Client: How can a binder cover a helical surface where oily side chains lie among charged ones?

Consultant: It has to bury the oily groups without stranding charges away from water or a partner. The target here is a C4-type zinc ribbon domain-containing protein from a candidate division WOR-3 bacterium, possibly just one domain. All structures and binding outcomes are predictions from modelling, not measurements.

Client: The target sequence is MNPTLELLRALEEFDMIIRDLQRPDYKKLGFAMGKNVVLFLKSVEEEREKIRKKIDKNLLAEYDRIKKRYGERVVVQVVKDFCGGCYVKLPSGIAARCQNEILTCPHCGRFLYRIK

The starting minibinder, 73 residues long, is QSAEERYRELLREFRASLREVIKKYEEERARARASGDEPAAREAAELLRLAIEMFEEMAPLGARFRELFRRVQ

Co-folded model of the target and the binder:
């Protein structure tokens, strides 16, 4: 798999961990637990920033735009030639190439990967 | 200290803190029920439920971080 695509997948995993731990109802516990939640999230944010610095700035801007639009599932797997995000069938040229190239769904703009 | 070792240490401390919070609210719920203080029992039960939910969400993070560090190395 393309190394930059691995970084984009890792970036999304960090983003989802941060979101999951910042549920508004957890704030009742977050105040009670205070320092340890803050320290842990700060550590995750630091690793997230290191990954972002390794990604081409144009791809990162595209990632951020798609994340702002959908909130989740920015980097998705191709399943039987369908986009794993919007479930629209991909043109065969895109579906075949996304194992090695950094490509996006022409319908929703999500980044595509394929595991073989 | 590497970043990987640092995050594992923080995660362990965070999980330990959640166990103490769970124990705290179990005891508070038990005390409130014993004294018939229903509002206090309900509040302790709600906080206990949230602490258990967060603890369960934390359970897979060790493996998720190991995979993430493997992927970006």
């Amino acid at each position: 798999m393309n190394p930059t695509l691995e970084l984009l997948r890792a970036l999304e995993e960090f983003d989802m961990i941060i979101r999951d731990l910042q549920r508004p109802d957890y704030k009742k516990l977050g105040f009670a637990m205070g320092k340890n939640v803050v320290l842990f999230l700060k550590s995750v944010e630091e690793e997230r920033e290191k990954i972002r610095k390794k990604i081409d700035k144009n791809l990162l801007a595209e990632y951020d735009r798609i994340k702002k639009r959908y909130g989740e599932r920015v980097v998705v797997q191709v399943v039987k030639d369908f986009c794993g995000g919007c479930y629209v069938k991909l043109p065969s040229g895109i579906a075949a190439r996304c194992q090695n190239e950094i490509l996006t769904c022409p319908h929703c703009g999500r980044f595509l990967y394929r595991i073989k | 200290q590497s970043a990987e070792e640092r995050y594992r240490e923080l995660l362990r401390e965070f999980r330990a803190s959640l166990r103490e919070v769970i124990k705290k609210y179990e005891e508070e719920r038990a005390r409130a029920r014993a004294s018939g203080d229903e509002p206090a029992a309900r509040e302790a039960a709600e906080l206990l439920r949230l602490a258990i939910e967060m603890f369960e969400e934390m359970a897979p993070l060790g493996a998720r971080f190991r995979e993430l560090f493997r992927r970006v190395q």

Each round changes the best binder so far, the parent sequence. What about serine 17 to aspartate, in helix 1, where the serine hydrogen-bonds to target Asn36?

Consultant: That is predicted to strengthen binding, and it joins the parent sequence. Aspartate keeps the bond and also packs against Asn36, while binder Tyr7 gains contact with target Val44. The closer fit may explain the gain.

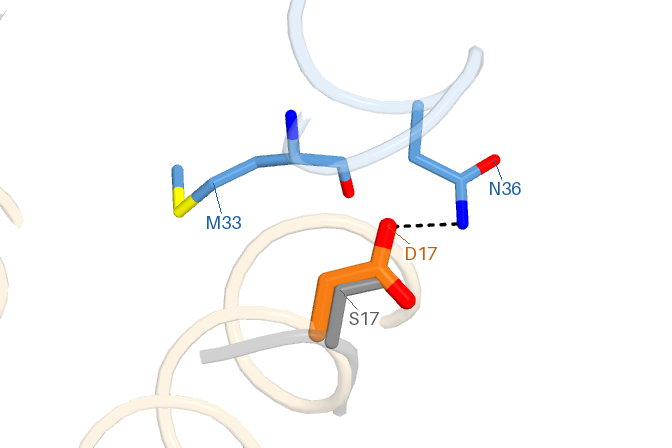
Serine 17 to aspartate near target Met33 and Asn36, with the old side chain gray, the new one orange and target residues blue. Here and below, any dashes link polar atoms that lie close in one sampled model; a bond that most other predictions lack is treated as absent in the text.

Client: Glutamate 13 to glycine? This helix 1 glutamate also leans on target Asn36.

Consultant: The change is predicted to be harmless but brings no gain, so glutamate stays. Glycine hardly reaches Asn36, suggesting this contact is dispensable.

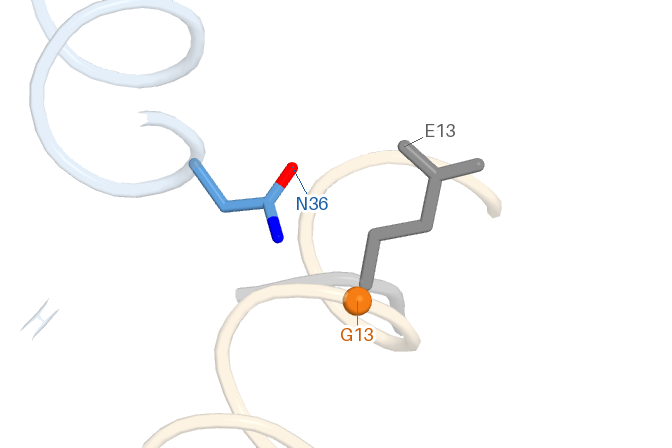
Glutamate 13 to glycine beside target Asn36.

Client: In helix 2, glutamate 46 to aspartate alters a salt-bridge partner of target Lys28.

Consultant: Predicted binding is about the same, and the parent sequence stands. The shorter acid loses the bridge, which apparently contributes little.

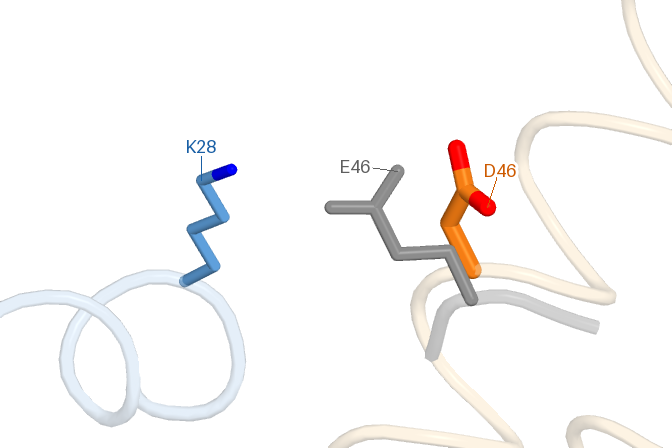
Glutamate 46 to aspartate beside target Lys28.

Client: And alanine 3 to asparagine, where the start of helix 1 grazes target Glu47?

Consultant: It is predicted to be neutral and is set aside. Asparagine only brushes Glu47 too.

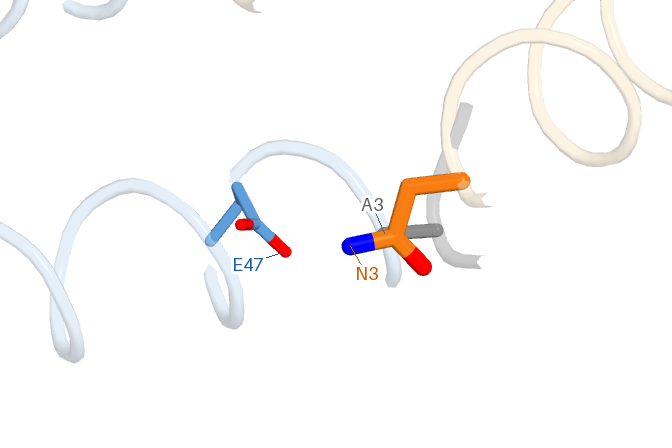
Alanine 3 to asparagine near target Glu47.

Client: This round pairs glutamate 57 to tryptophan with valine 72 to threonine, both in helix 2. The glutamate sits near the like charge of target Asp20, and the valine touches target Leu7 and Ile51.

Consultant: The pair is predicted to bind far better, and both enter the parent sequence. Tryptophan lies against target Ile17, Asp20 and Leu21 and hydrogen-bonds to Asp20, while threonine keeps valine's contacts. Replacing repulsion with packing plausibly helps, but neither change is tested alone.

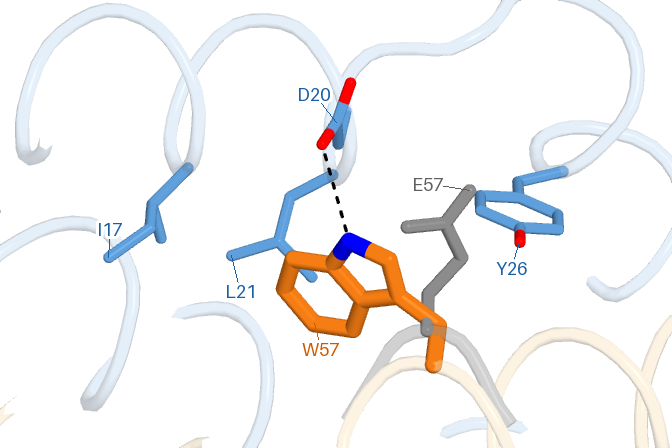
Glutamate 57 to tryptophan among target Ile17, Asp20, Leu21 and Tyr26.

Client: What about methionine 54 to histidine? In helix 2, the methionine rests on target Tyr26 and Met33.

Consultant: It is predicted to be very harmful and is dropped. No reliable bound arrangement emerges; perhaps a rigid, polar ring cannot replace a flexible, oily chain here.

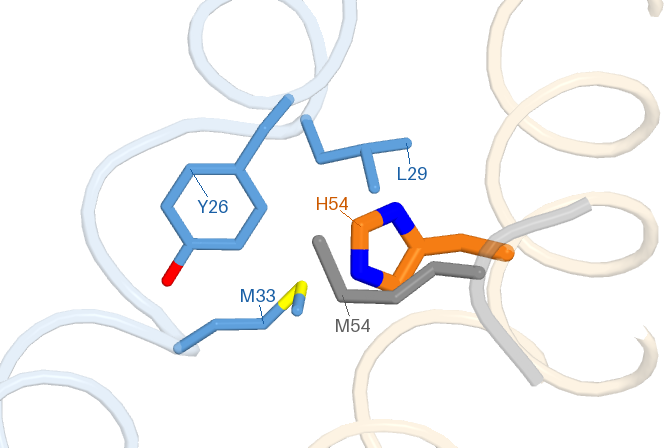
Methionine 54 to histidine near target Tyr26, Leu29 and Met33.

Client: Glutamate 27 to alanine, at a helix 1 position without lasting target contact?

Consultant: Predicted binding holds level, so glutamate remains. Alanine does not engage the target either.

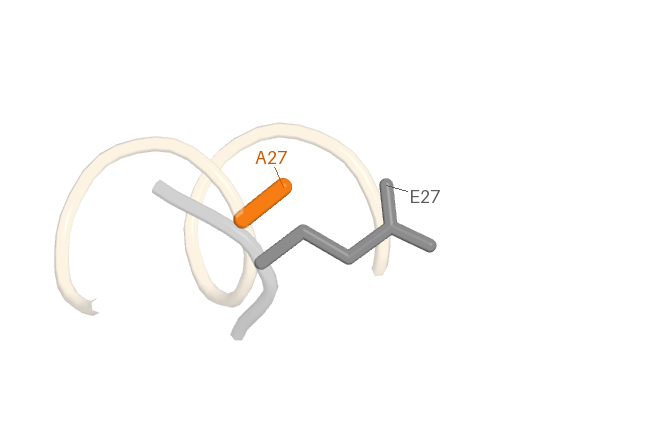
Glutamate 27 to alanine, with no target residue close enough to draw.

Client: Phenylalanine 14 to aspartate replaces a helix 1 ring touching target Leu21, Met33, Val37 and Phe40.

Consultant: That binder is predicted to bind far worse and is discarded. Its placement is uncertain, but burying a charge in this oily patch would probably be costly.

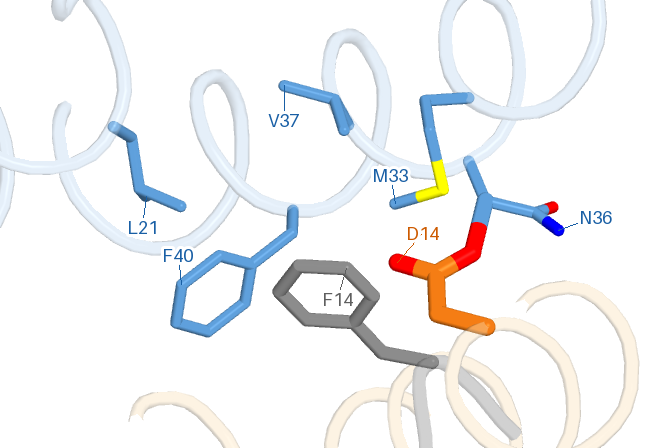
Phenylalanine 14 to aspartate amid target Leu21, Met33, Asn36, Val37 and Phe40.

Client: How does threonine 72 to phenylalanine fare, given threonine's contacts with target Leu7 and Ile51?

Consultant: It is predicted to weaken binding, so threonine stays. The ring meets target Glu6, Leu7 and Ala10 but leaves Ile51, possibly being too bulky to sit where valine and threonine do.

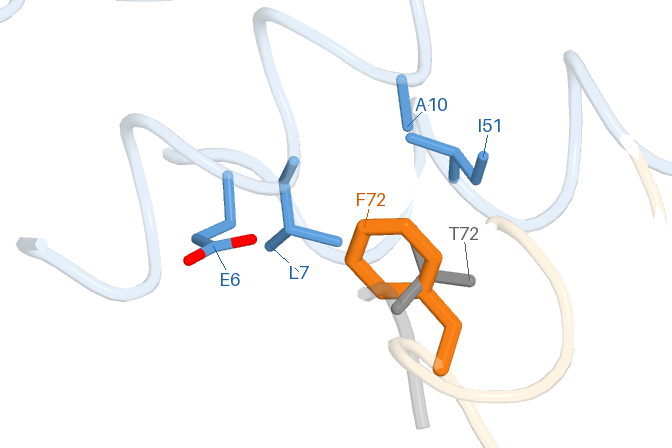
Threonine 72 to phenylalanine near target Glu6, Leu7, Ala10 and Ile51.

Client: Glutamate 53 to asparagine? This helix 2 acid forms a salt bridge with Arg23 in a target loop.

Consultant: The swap is predicted to be harmless, without displacing the parent sequence. Asparagine hydrogen-bonds to target Arg23 and Tyr26 and packs on the latter, so the charge seems optional.

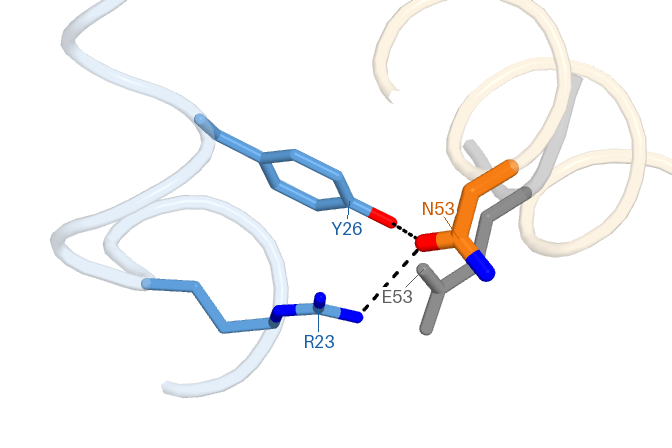
Glutamate 53 to asparagine beside target Arg23 and Tyr26.

Client: Now tyrosine 7 to serine, in helix 1. Tyrosine contacts target Phe40, Ser43, Val44 and Glu47, hydrogen-bonding to Ser43 and the backbone of Ser43 and Val44.

Consultant: Binding is predicted to stay much the same, and tyrosine is retained. Serine merely skims Phe40 and Ser43. New contacts may compensate: binder Leu10 with target Leu39, and binder Arg71 with target Glu13.

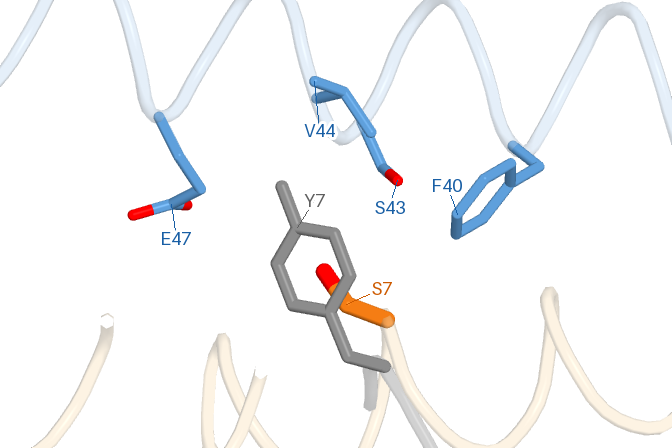
Tyrosine 7 to serine near target Phe40, Ser43, Val44 and Glu47.

Client: And arginine 64 to asparagine? From helix 2, arginine makes a salt bridge to target Glu13 and lies against target Ile17.

Consultant: This is predicted to be harmful and is not kept. Asparagine holds neither contact, probably lacking both the reach and the charge.

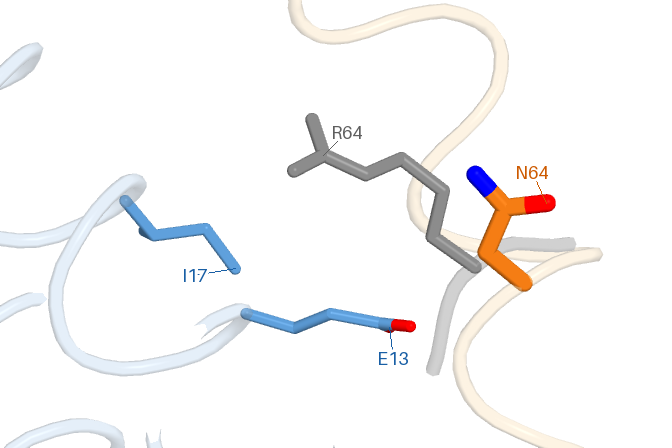
Arginine 64 to asparagine near target Glu13 and Ile17.

Client: What of tyrosine 7 to leucine, replacing that ring along target Phe40, Ser43, Val44 and Glu47?

Consultant: Leucine is predicted to be helpful and becomes part of the parent sequence. It gives up the hydrogen bonds and Phe40, keeps the other three neighbors and reaches target Phe14, as binder Phe69 now does. Since serine matches tyrosine, well-fitted nonpolar packing may matter more here than size or hydrogen bonding.

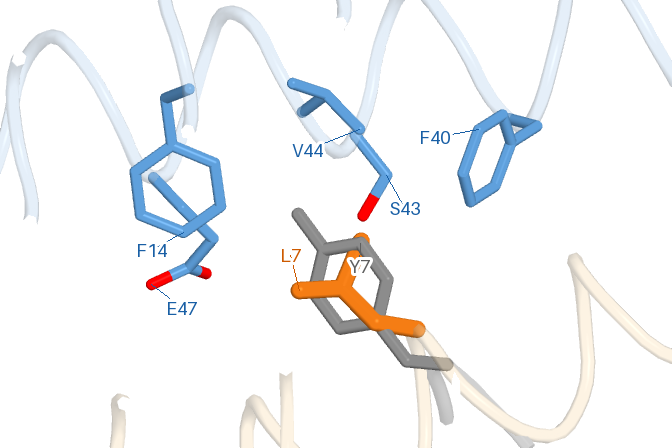
Tyrosine 7 to leucine among target Phe14, Phe40, Ser43, Val44 and Glu47.

Client: Phenylalanine 14 to valine? The binder's ring now touches target Leu21, Met33, Asn36, Val37 and Phe40.

Consultant: The predicted effect is neutral, leaving phenylalanine in place. Valine keeps the last three contacts, and binder Met58 and Leu61 pick up target Phe40. Set beside aspartate, this suggests oiliness matters more than the ring.

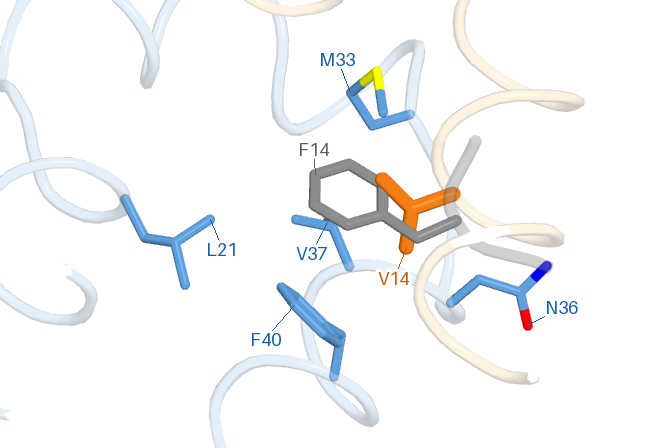
Phenylalanine 14 to valine amid target Leu21, Met33, Asn36, Val37 and Phe40.

Client: Glutamate 53 to leucine, again at the bridge to target Arg23?

Consultant: It is predicted to bind about equally, so the parent sequence stands. Leucine scarcely meets target Arg23 or Tyr26, another sign that the bridge is expendable.

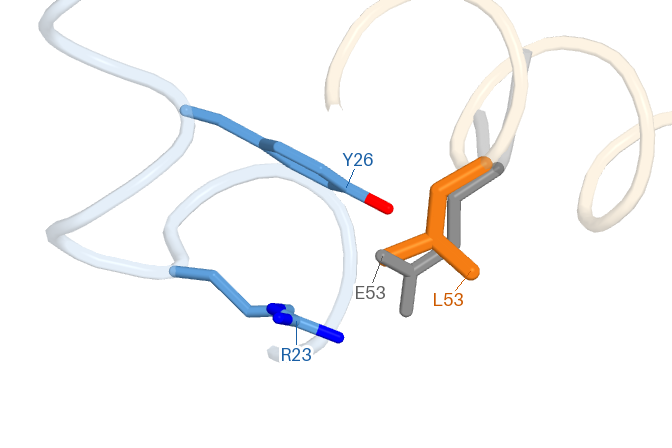
Glutamate 53 to leucine beside target Arg23 and Tyr26.

Client: Suppose glutamate 46 to arginine comes with glutamate 53 to serine. Those acids pair with target Lys28 and Arg23, respectively.

Consultant: Together they are predicted to be harmless, though neither is adopted. Arginine puts a like charge near Lys28, and serine only grazes target Arg23 and Tyr26. Water may screen the charges here.

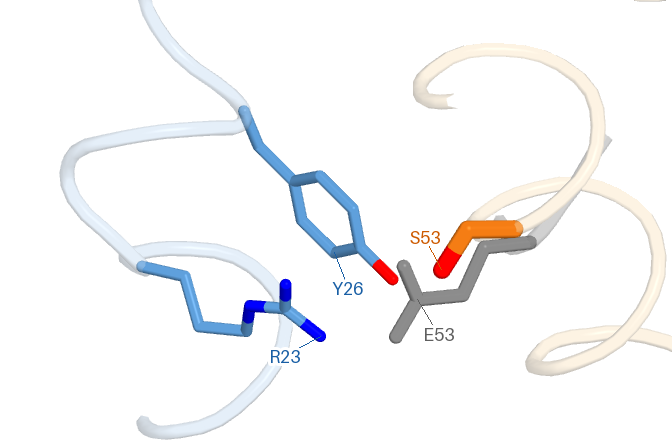
Glutamate 53 to serine near target Arg23 and Tyr26.

Client: Aspartate 17 to asparagine, where the acid both touches and hydrogen-bonds to target Asn36?

Consultant: Weaker binding is predicted, so aspartate stays. Asparagine packs there without the bond, and binder Val21 loses target Met33. Serine offers only the bond, so aspartate's advantage may be providing both.

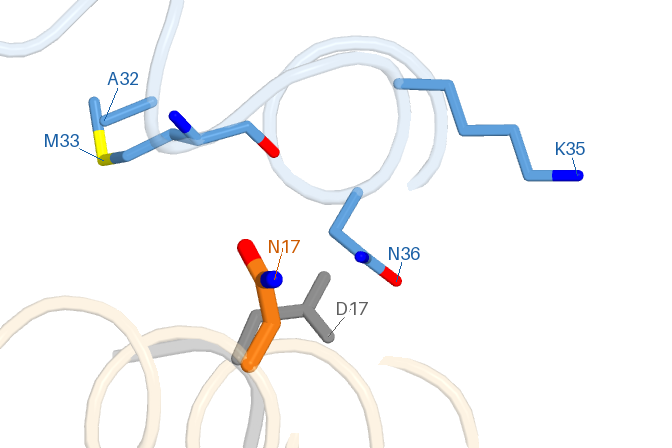
Aspartate 17 to asparagine near target Ala32, Met33, Lys35 and Asn36.

Client: And leucine 11 to glutamate, where helix 1 rests on target Phe40?

Consultant: That is predicted to bind worse and is left out. Glutamate still touches Phe40, but a charge likely suits the aromatic surface poorly, and several packing contacts elsewhere disappear.

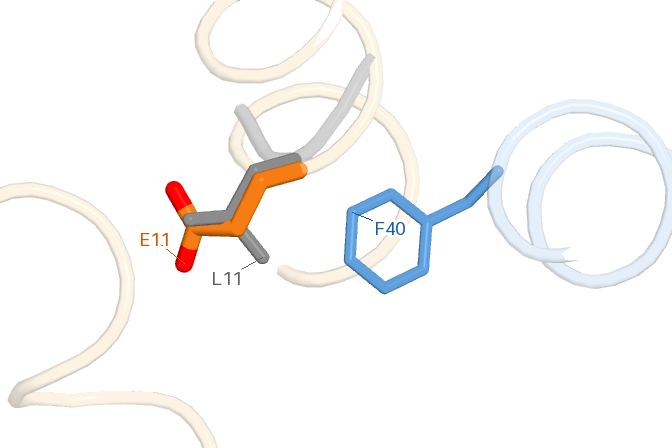
Leucine 11 to glutamate against target Phe40.

Client: Which binder is best overall?

Consultant: The one with Leu7, Asp17, Trp57 and Thr72, predicted to bind far better than the start, with a confidently modelled interface.

Its sequence is QSAEERLRELLREFRADLREVIKKYEEERARARASGDEPAAREAAELLRLAIEMFEWMAPLGARFRELFRRTQ

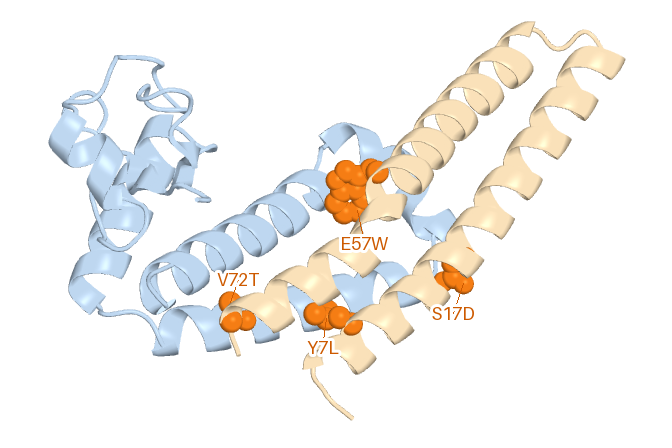
The final complex, with the target pale blue, the binder pale orange and side chains differing from the start as orange spheres.

Client: What does this target want from a binder?

Consultant: The predictions favor oily side chains at binder positions 7, 11, 14 and 54, covering target Phe14, Leu21, Tyr26, Met33, Val37, Phe40 and Val44. They favor aspartate at 17 facing target Asn36, and tryptophan at 57 over target Ile17 and Asp20 together with threonine at 72. Arginine beats asparagine at 64, although its salt bridge is absent from the final model. Binder positions 3, 13, 27, 46 and 53 tolerate the changes tried. They argue against acids at 11 and 14, histidine at 54, asparagine at 17 and a bulky ring at 72.